Scientist: A loop leucine on this target, a pentapeptide repeat-containing protein from a Terriglobia bacterium, meets side chains from two helices of our 68-residue minibinder.

The target sequence, possibly a single domain: MADNEHFELLMRDVDAWNRWREEHPKEKPDLAYAVMRGANLTLANLSWAQLREADLVLANLRGADLRHADLSGANLIGARLMGVDLAHANICGADLSTAEDLTEEQLRETRGDAFTKLPDELHAPENWASKNPKRRSMPKND

The starting binder: SPEEEFRRLRRELEAKLAAGSPEAAALLEELRGAVLAVMKKYGPDHPEFQAVFAEYMALREELKRQRR

The predicted pose of the binder on its target:
Amino acid sequence: MADNEHFELLMRDVDAWNRWREEHPKEKPDLAYAVMRGANLTLANLSWAQLREADLVLANLRGADLRHADLSGANLIGARLMGVDLAHANICGADLSTAEDLTEEQLRETRGDAFTKLPDELHAPENWASKNPKRRSMPKND
Amino acid sequence: SPEEEFRRLRRELEAKLAAGSPEAAALLEELRGAVLAVMKKYGPDHPEFQAVFAEYMALREELKRQRR
């Protein structure tokens, strides 16, 4: 579940949130399962944030930094994503099906899967299909 | 005013980017704060905010290109 202090700060003032992030660069914000429908998160520093299963329906995320964020299972239906940075974000199982202004370039360095829903006009990048999903112990002769 | 602060920081960041200065990243963060102040004044869909947002995004992309 989301950390209540992280959630309240972000919802109150993105600029104050970003300053807090600058002062605590090693902390990973905990916003798992947070309900942020329609929130204005423009230019928010959400890098490294735990956003698993978060409700971001209709959220304004334009220019937000989501690098390395865990958005697995998040609901981003109708979210505004112009200029968002998703490099190394986990969007497995996330619903982006009607997200606005999402481009294939924004998806190139993401981690997604067969359950990630994209707007109809976009194609999943090839890197979502790992060629070596398991690297286990080396084989033995016997 | 937040518009005047944005223009001041933009000019400073442009100079640091042209020089390849390591200070550019810190200035970009200050500029982001000024952009948010403009958004607070006008709202996220107002043309004044959209103009400063576009300029900020262009400078952010320039910094990323310099860092390869």

Colleague: That is the target's Leu43. These structures and binding effects all come from computation, without laboratory measurement.

Scientist: What happens with glutamate in place of the binder's Met39 and aspartate in place of Gln50? Met39 rests against the target's Asn40 and Thr42, and Gln50 grazes its Arg62.

Colleague: Predicted binding is stronger, making this the current lead. Glu39 hydrogen-bonds to Asn40 and Thr42, and Asp50 forms a salt bridge with Arg62. Both plausibly suit this polar patch, though their contributions can't be separated.

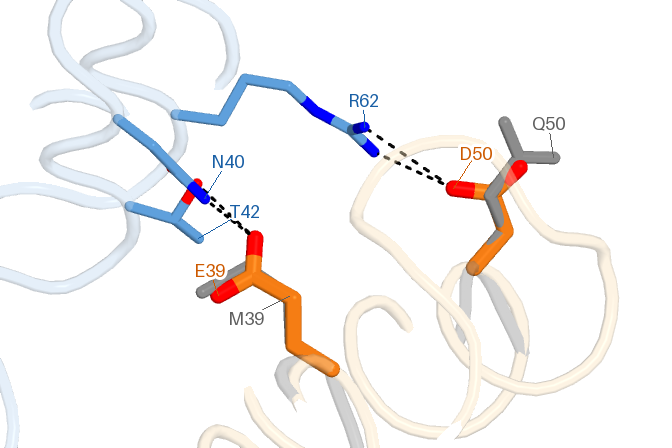
Glutamate replacing Met39 and aspartate replacing Gln50 near the target's Asn40, Thr42 and Arg62, with old side chains gray, new ones orange and target residues blue. Here and below, any dashes link polar atoms that lie close in one sampled model; only those that persist from model to model count as bonds in the text.

Scientist: Take histidine in place of Arg32 and serine in place of Phe53. Both original residues touch the target's Leu43, and Phe53 also covers Thr42, Arg62 and Gly63.

Colleague: That design ranks far lower, with no reliable binding arrangement. Losing the large hydrophobic ring could be responsible, but histidine may contribute.

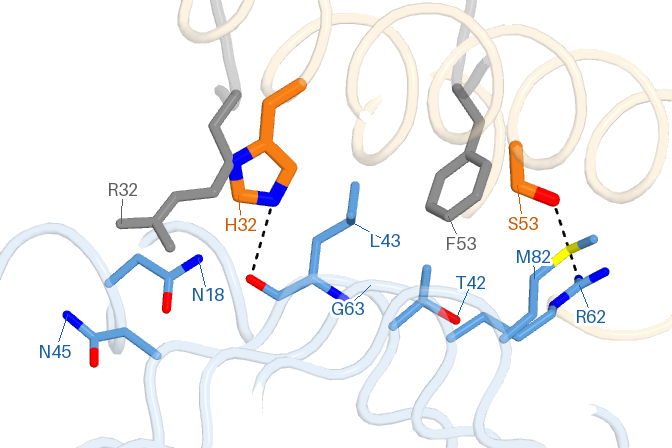
Histidine at 32 and serine at 53 around the target's Leu43, Arg62 and Gly63.

Scientist: What about glutamine in place of Glu39, with lysine in place of Arg60? Glu39 bonds to the target's Asn40 and Thr42, and Arg60 to the backbone of its Gly63 and Gly83.

Colleague: Predicted affinity falls. Gln39 keeps its hydrogen bonds, but Lys60 only brushes the target's Gly63 and Asp85. Lysine lacks arginine's branched hydrogen-bonding tip, making it the likelier cause.

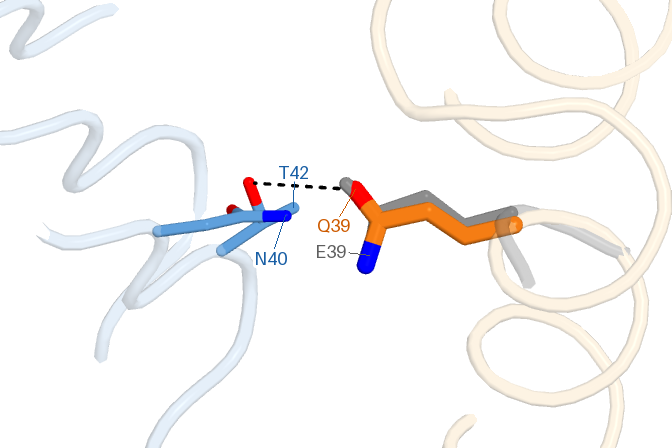
Glutamine replacing Glu39 beside the target's Asn40 and Thr42.

Scientist: The binder's Glu29 lies against the target's like-charged Glu22, and Leu36 against its Val14, Asp15 and Leu43. Suppose we put lysine in place of Glu29 and aspartate in place of Leu36.

Colleague: The modelled interaction gets far weaker, and the binder's placement becomes uncertain. Lysine should complement Glu22, so I suspect the aspartate, which would put a negative charge between hydrophobic groups and near Asp15.

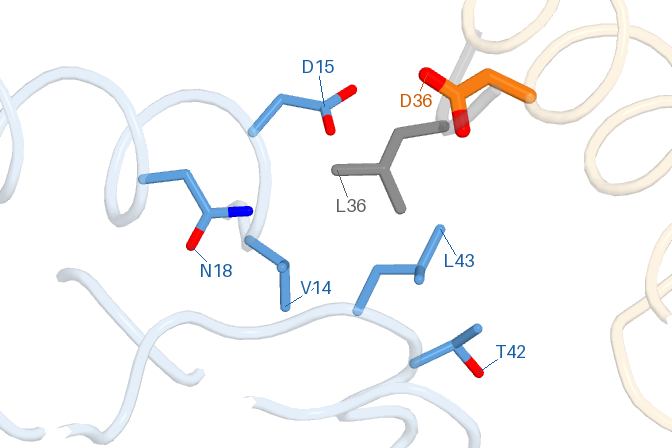
Aspartate replacing Leu36 near the target's Val14, Asp15 and Leu43.

Scientist: And serine in place of Glu29, beside the target's Glu22, plus tyrosine in place of Phe53, over its Thr42, Leu43, Arg62 and Gly63?

Colleague: Predicted binding is weaker. Ser29 hydrogen-bonds to Glu22, while Tyr53 loses Thr42 and bonds to the backbone of the target's Gly63 and Met82. The added bonds don't explain the decline, though burying a hydroxyl can be costly.

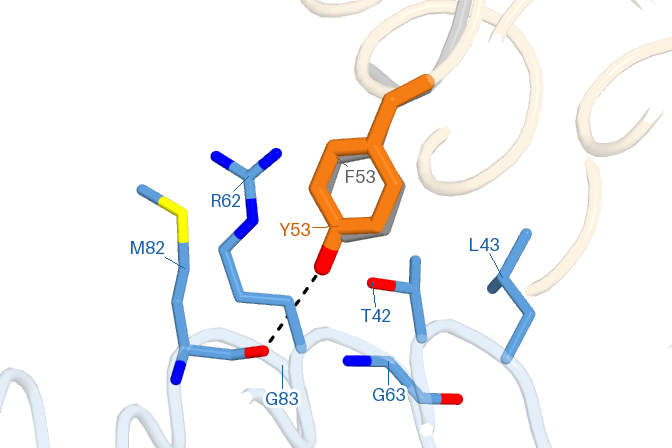
Tyrosine replacing Phe53 near the target's Leu43, Gly63 and Met82.

Scientist: How does glutamine in place of Arg32 fare alone? The arginine leans on the target's Leu43.

Colleague: It ranks about the same, so the current lead stays. Gln32 still touches Leu43 and hydrogen-bonds to the target's Asn18. The positive charge seems dispensable in this design.

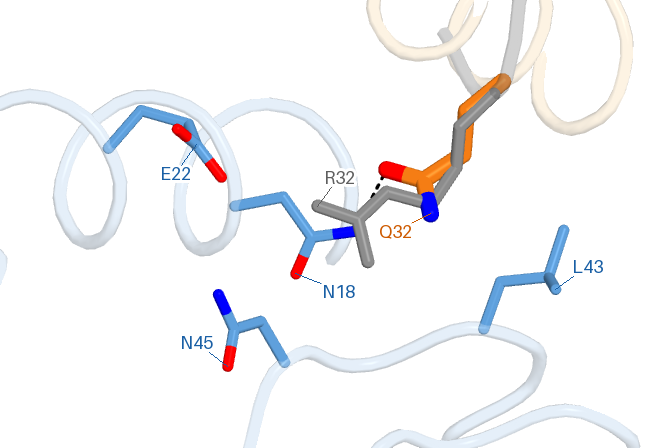
Glutamine replacing Arg32 near the target's Asn18, Glu22 and Leu43.

Scientist: Consider asparagine in place of Asp50, which pairs with the target's Arg62, and methionine in place of Phe53, which covers Thr42, Leu43, Arg62 and Gly63.

Colleague: Predicted affinity drops. The salt bridge becomes a hydrogen bond, and Met53 misses Gly63. Either the lost charge or the lost flat ring could account for it.

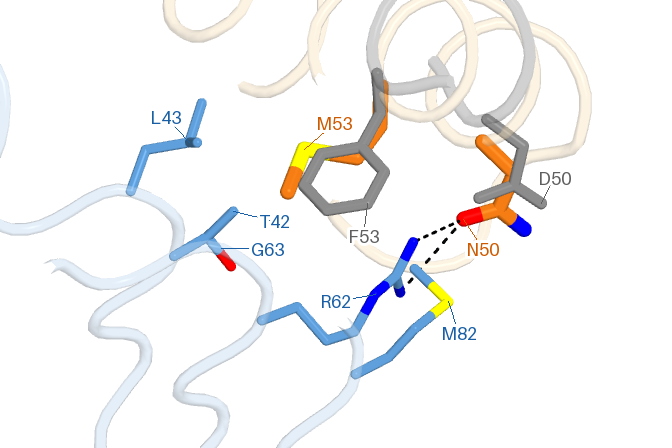
Asparagine at 50 and methionine at 53 near the target's Leu43, Arg62 and Gly63.

Scientist: What does serine in place of Glu29 do alone? That glutamate still sits against the target's Glu22.

Colleague: The modelled interaction gets stronger, and this becomes the current lead. Ser29 hydrogen-bonds to Glu22, probably replacing repulsion with attraction, and the binder's Arg32 now touches the target's Asn18. This also implicates tyrosine in the earlier serine and tyrosine design.

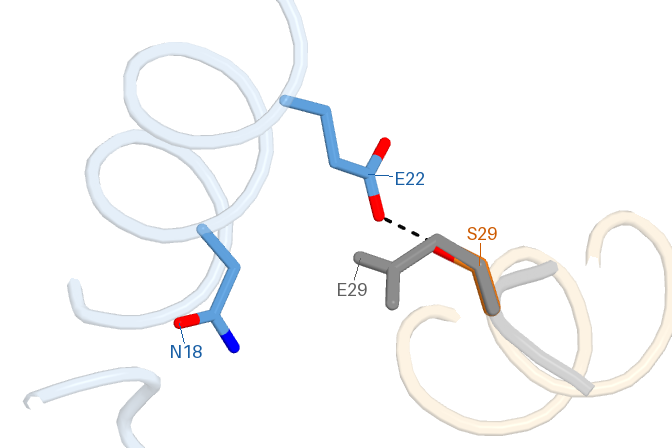
Serine replacing Glu29 near the target's Asn18 and Glu22.

Scientist: Now alanine in place of Val35, which touches the target's Leu43, and isoleucine in place of Met57, which lies over its Gly63 and Gly83?

Colleague: The design ranks higher, and both mutations join the current lead. Each new residue only skims its old partners, while the binder's Phe49 gains contact with Leu43 and Arg32 leaves Asn18. Shorter side chains may let the helices settle differently, but the contacts give no clear explanation.

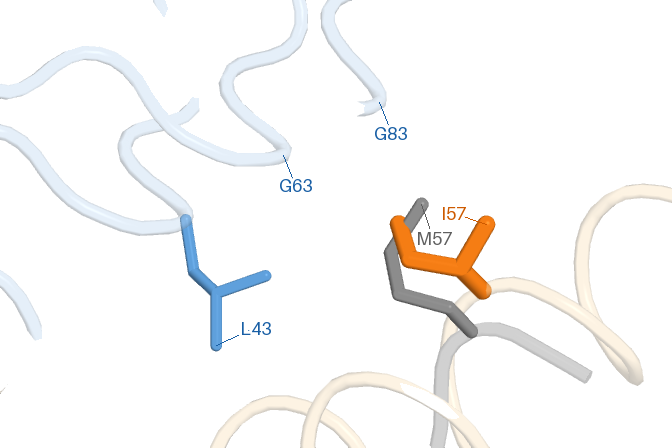
Isoleucine replacing Met57 near the target's Leu43, Gly63 and Gly83.

Scientist: Ser29 bonds to the target's Glu22, and Phe53 now contacts its Leu43, Arg62, Gly63 and Met82. What about histidine in place of Ser29 and tryptophan in place of Phe53?

Colleague: Predicted binding is much weaker, with no dependable bound structure. Tryptophan may be too bulky for that space, although histidine changes too.

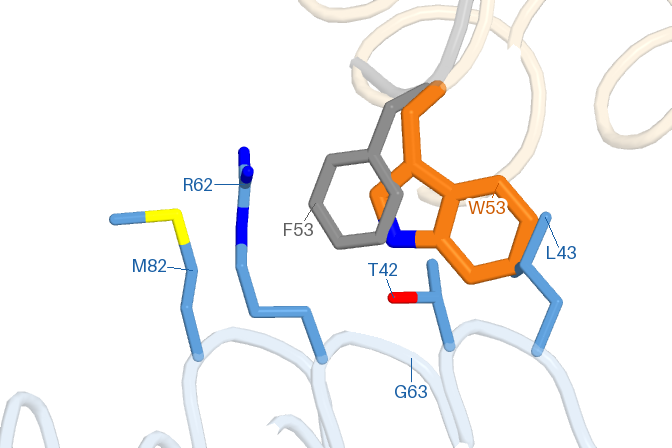
Tryptophan replacing Phe53, overlaid on the current lead's pose, near the target's Leu43, Arg62, Gly63 and Met82.

Scientist: Take methionine in place of Leu36 and threonine in place of Phe49. The leucine meets the target's Val14, Asp15 and Leu43, and the phenylalanine its Thr42 and Leu43.

Colleague: Predicted affinity falls sharply. Met36 keeps only Leu43, Thr49 just grazes the target's Arg62, and the binder's Phe53 loses Gly63 and Met82. Both mutations thin the hydrophobic packing, which probably matters.

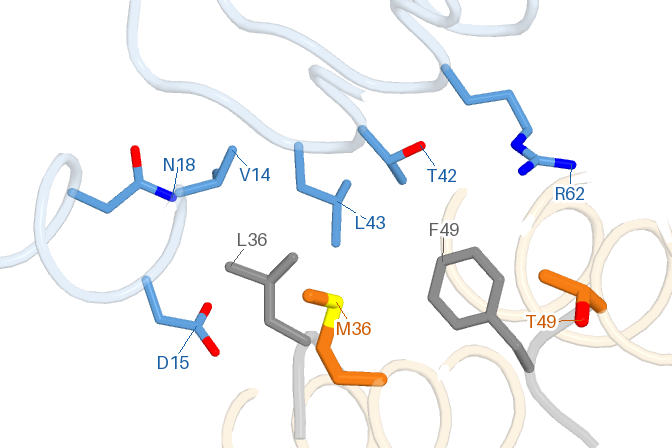
Methionine at 36 and threonine at 49 near the target's Val14, Thr42, Leu43 and Arg62.

Scientist: And glutamate in place of both Ser29, which bonds to the target's Glu22, and Leu36, which meets its Val14, Asp15 and Leu43?

Colleague: It ranks far lower, and no convincing complex emerges. Earlier leads tolerate Glu29, so a charge in the leucine's hydrophobic spot is probably the larger problem.

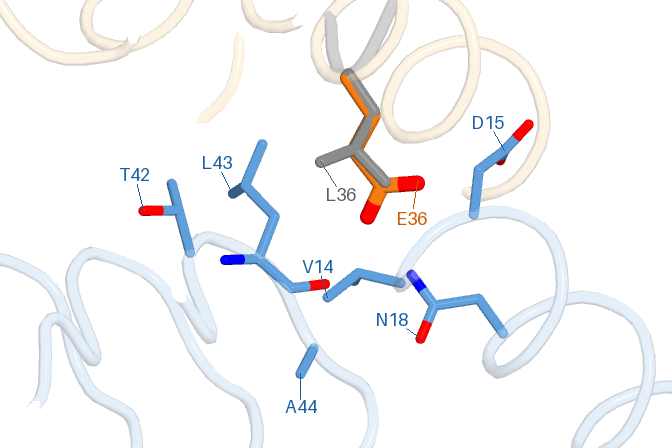
Glutamate replacing Leu36, overlaid on the current lead's pose, near the target's Val14, Asp15 and Leu43.

Scientist: Arg32 now forms a salt bridge with the target's Glu22 and touches Leu43, while Glu39 bonds to its Asn40 and Thr42. What about lysine in place of Arg32 and alanine in place of Glu39?

Colleague: The modelled interaction gets weaker. Lys32 keeps Leu43 but loses the salt bridge, and Ala39 makes no lasting contact. Either loss of polar contacts could explain it.

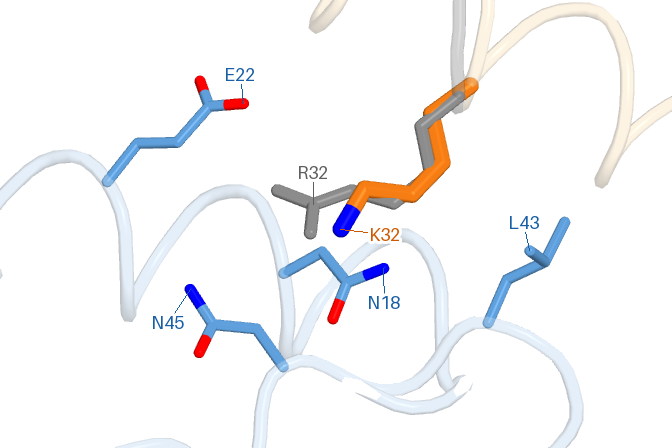
Lysine replacing Arg32 near the target's Glu22 and Leu43.

Scientist: Suppose we put histidine in place of Leu36, against the target's Val14, Asp15 and Leu43, and alanine in place of Arg60, which bonds to its Gly63 and Gly83.

Colleague: Predicted binding is far weaker, leaving no trustworthy pose. Histidine is more polar than leucine, and alanine's side chain cannot hydrogen-bond, so two anchors may go together.

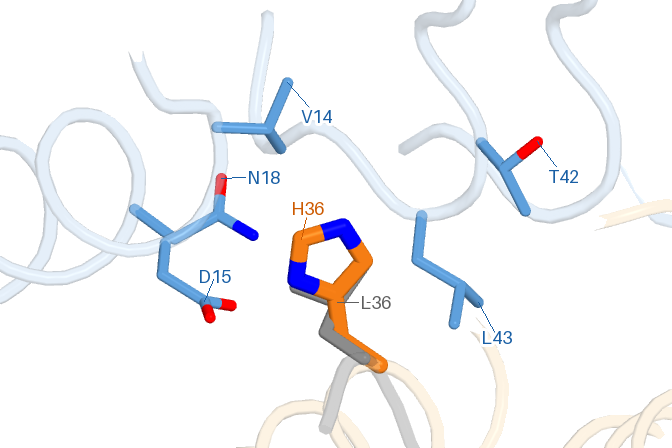
Histidine replacing Leu36 near the target's Val14, Asp15 and Leu43.

Scientist: What of glutamine in place of Glu39 alone, where the glutamate bonds to the target's Asn40 and Thr42?

Colleague: Predicted affinity is essentially unchanged, and the current lead keeps Glu39. Glutamine makes the same contacts, so hydrogen bonding seems to matter more than charge. That further implicates Lys60 in the earlier pairing, although the background differs.

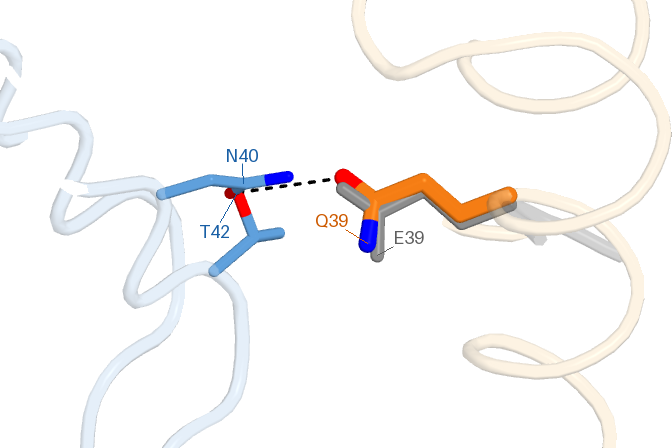
Glutamine at 39 beside the target's Asn40 and Thr42.

Scientist: And glutamine in place of Ala35, which skims the target's Leu43, with tyrosine in place of Leu36, which meets Val14, Asp15 and Leu43?

Colleague: That design ranks much lower, without a credible docking position. Two larger neighbors may crowd Leu43, though neither is examined alone.

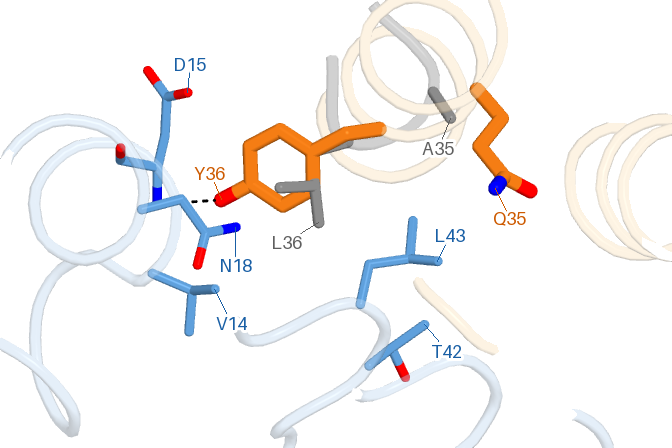
Glutamine at 35 and tyrosine at 36 near the target's Val14, Asp15 and Leu43.

Scientist: Which design comes out best overall?

Colleague: The one carrying Ser29, Ala35, Glu39, Asp50 and Ile57. It ranks far higher than the start, with a confidently predicted interface.

Its sequence: SPEEEFRRLRRELEAKLAAGSPEAAALLSELRGAALAVEKKYGPDHPEFDAVFAEYIALREELKRQRR

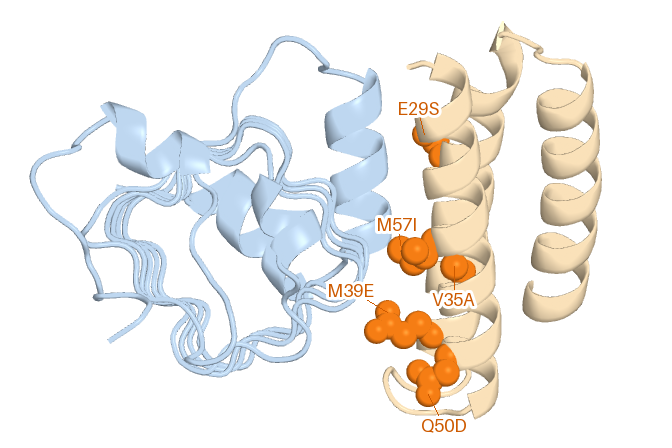
The final complex, with the target pale blue, the binder pale orange and side chains differing from the start as orange spheres.

Scientist: So what does this target want from a binder?

Colleague: The predictions favor hydrophobic packing around its Leu43, supplied by the binder's Leu36, Phe49, Phe53 and Tyr56. Around that, they favor serine at 29 and arginine at 32 facing the target's Glu22, glutamate or glutamine at 39 for its Asn40 and Thr42, aspartate at 50 for its Arg62, and arginine at 60 for its glycine backbones. Alanine at 35 and isoleucine at 57 are favored as a pair. The binder's Asp45 and Lys64 keep salt bridges with the target's Arg80 and Asp85, though neither is varied.

The predictions argue against a negative charge facing Glu22, charged or bulky residues at 36, and replacing Phe53. Every design altering Leu36 or Phe53 ranks lower, but each carries a second mutation, so those two preferences remain inferences.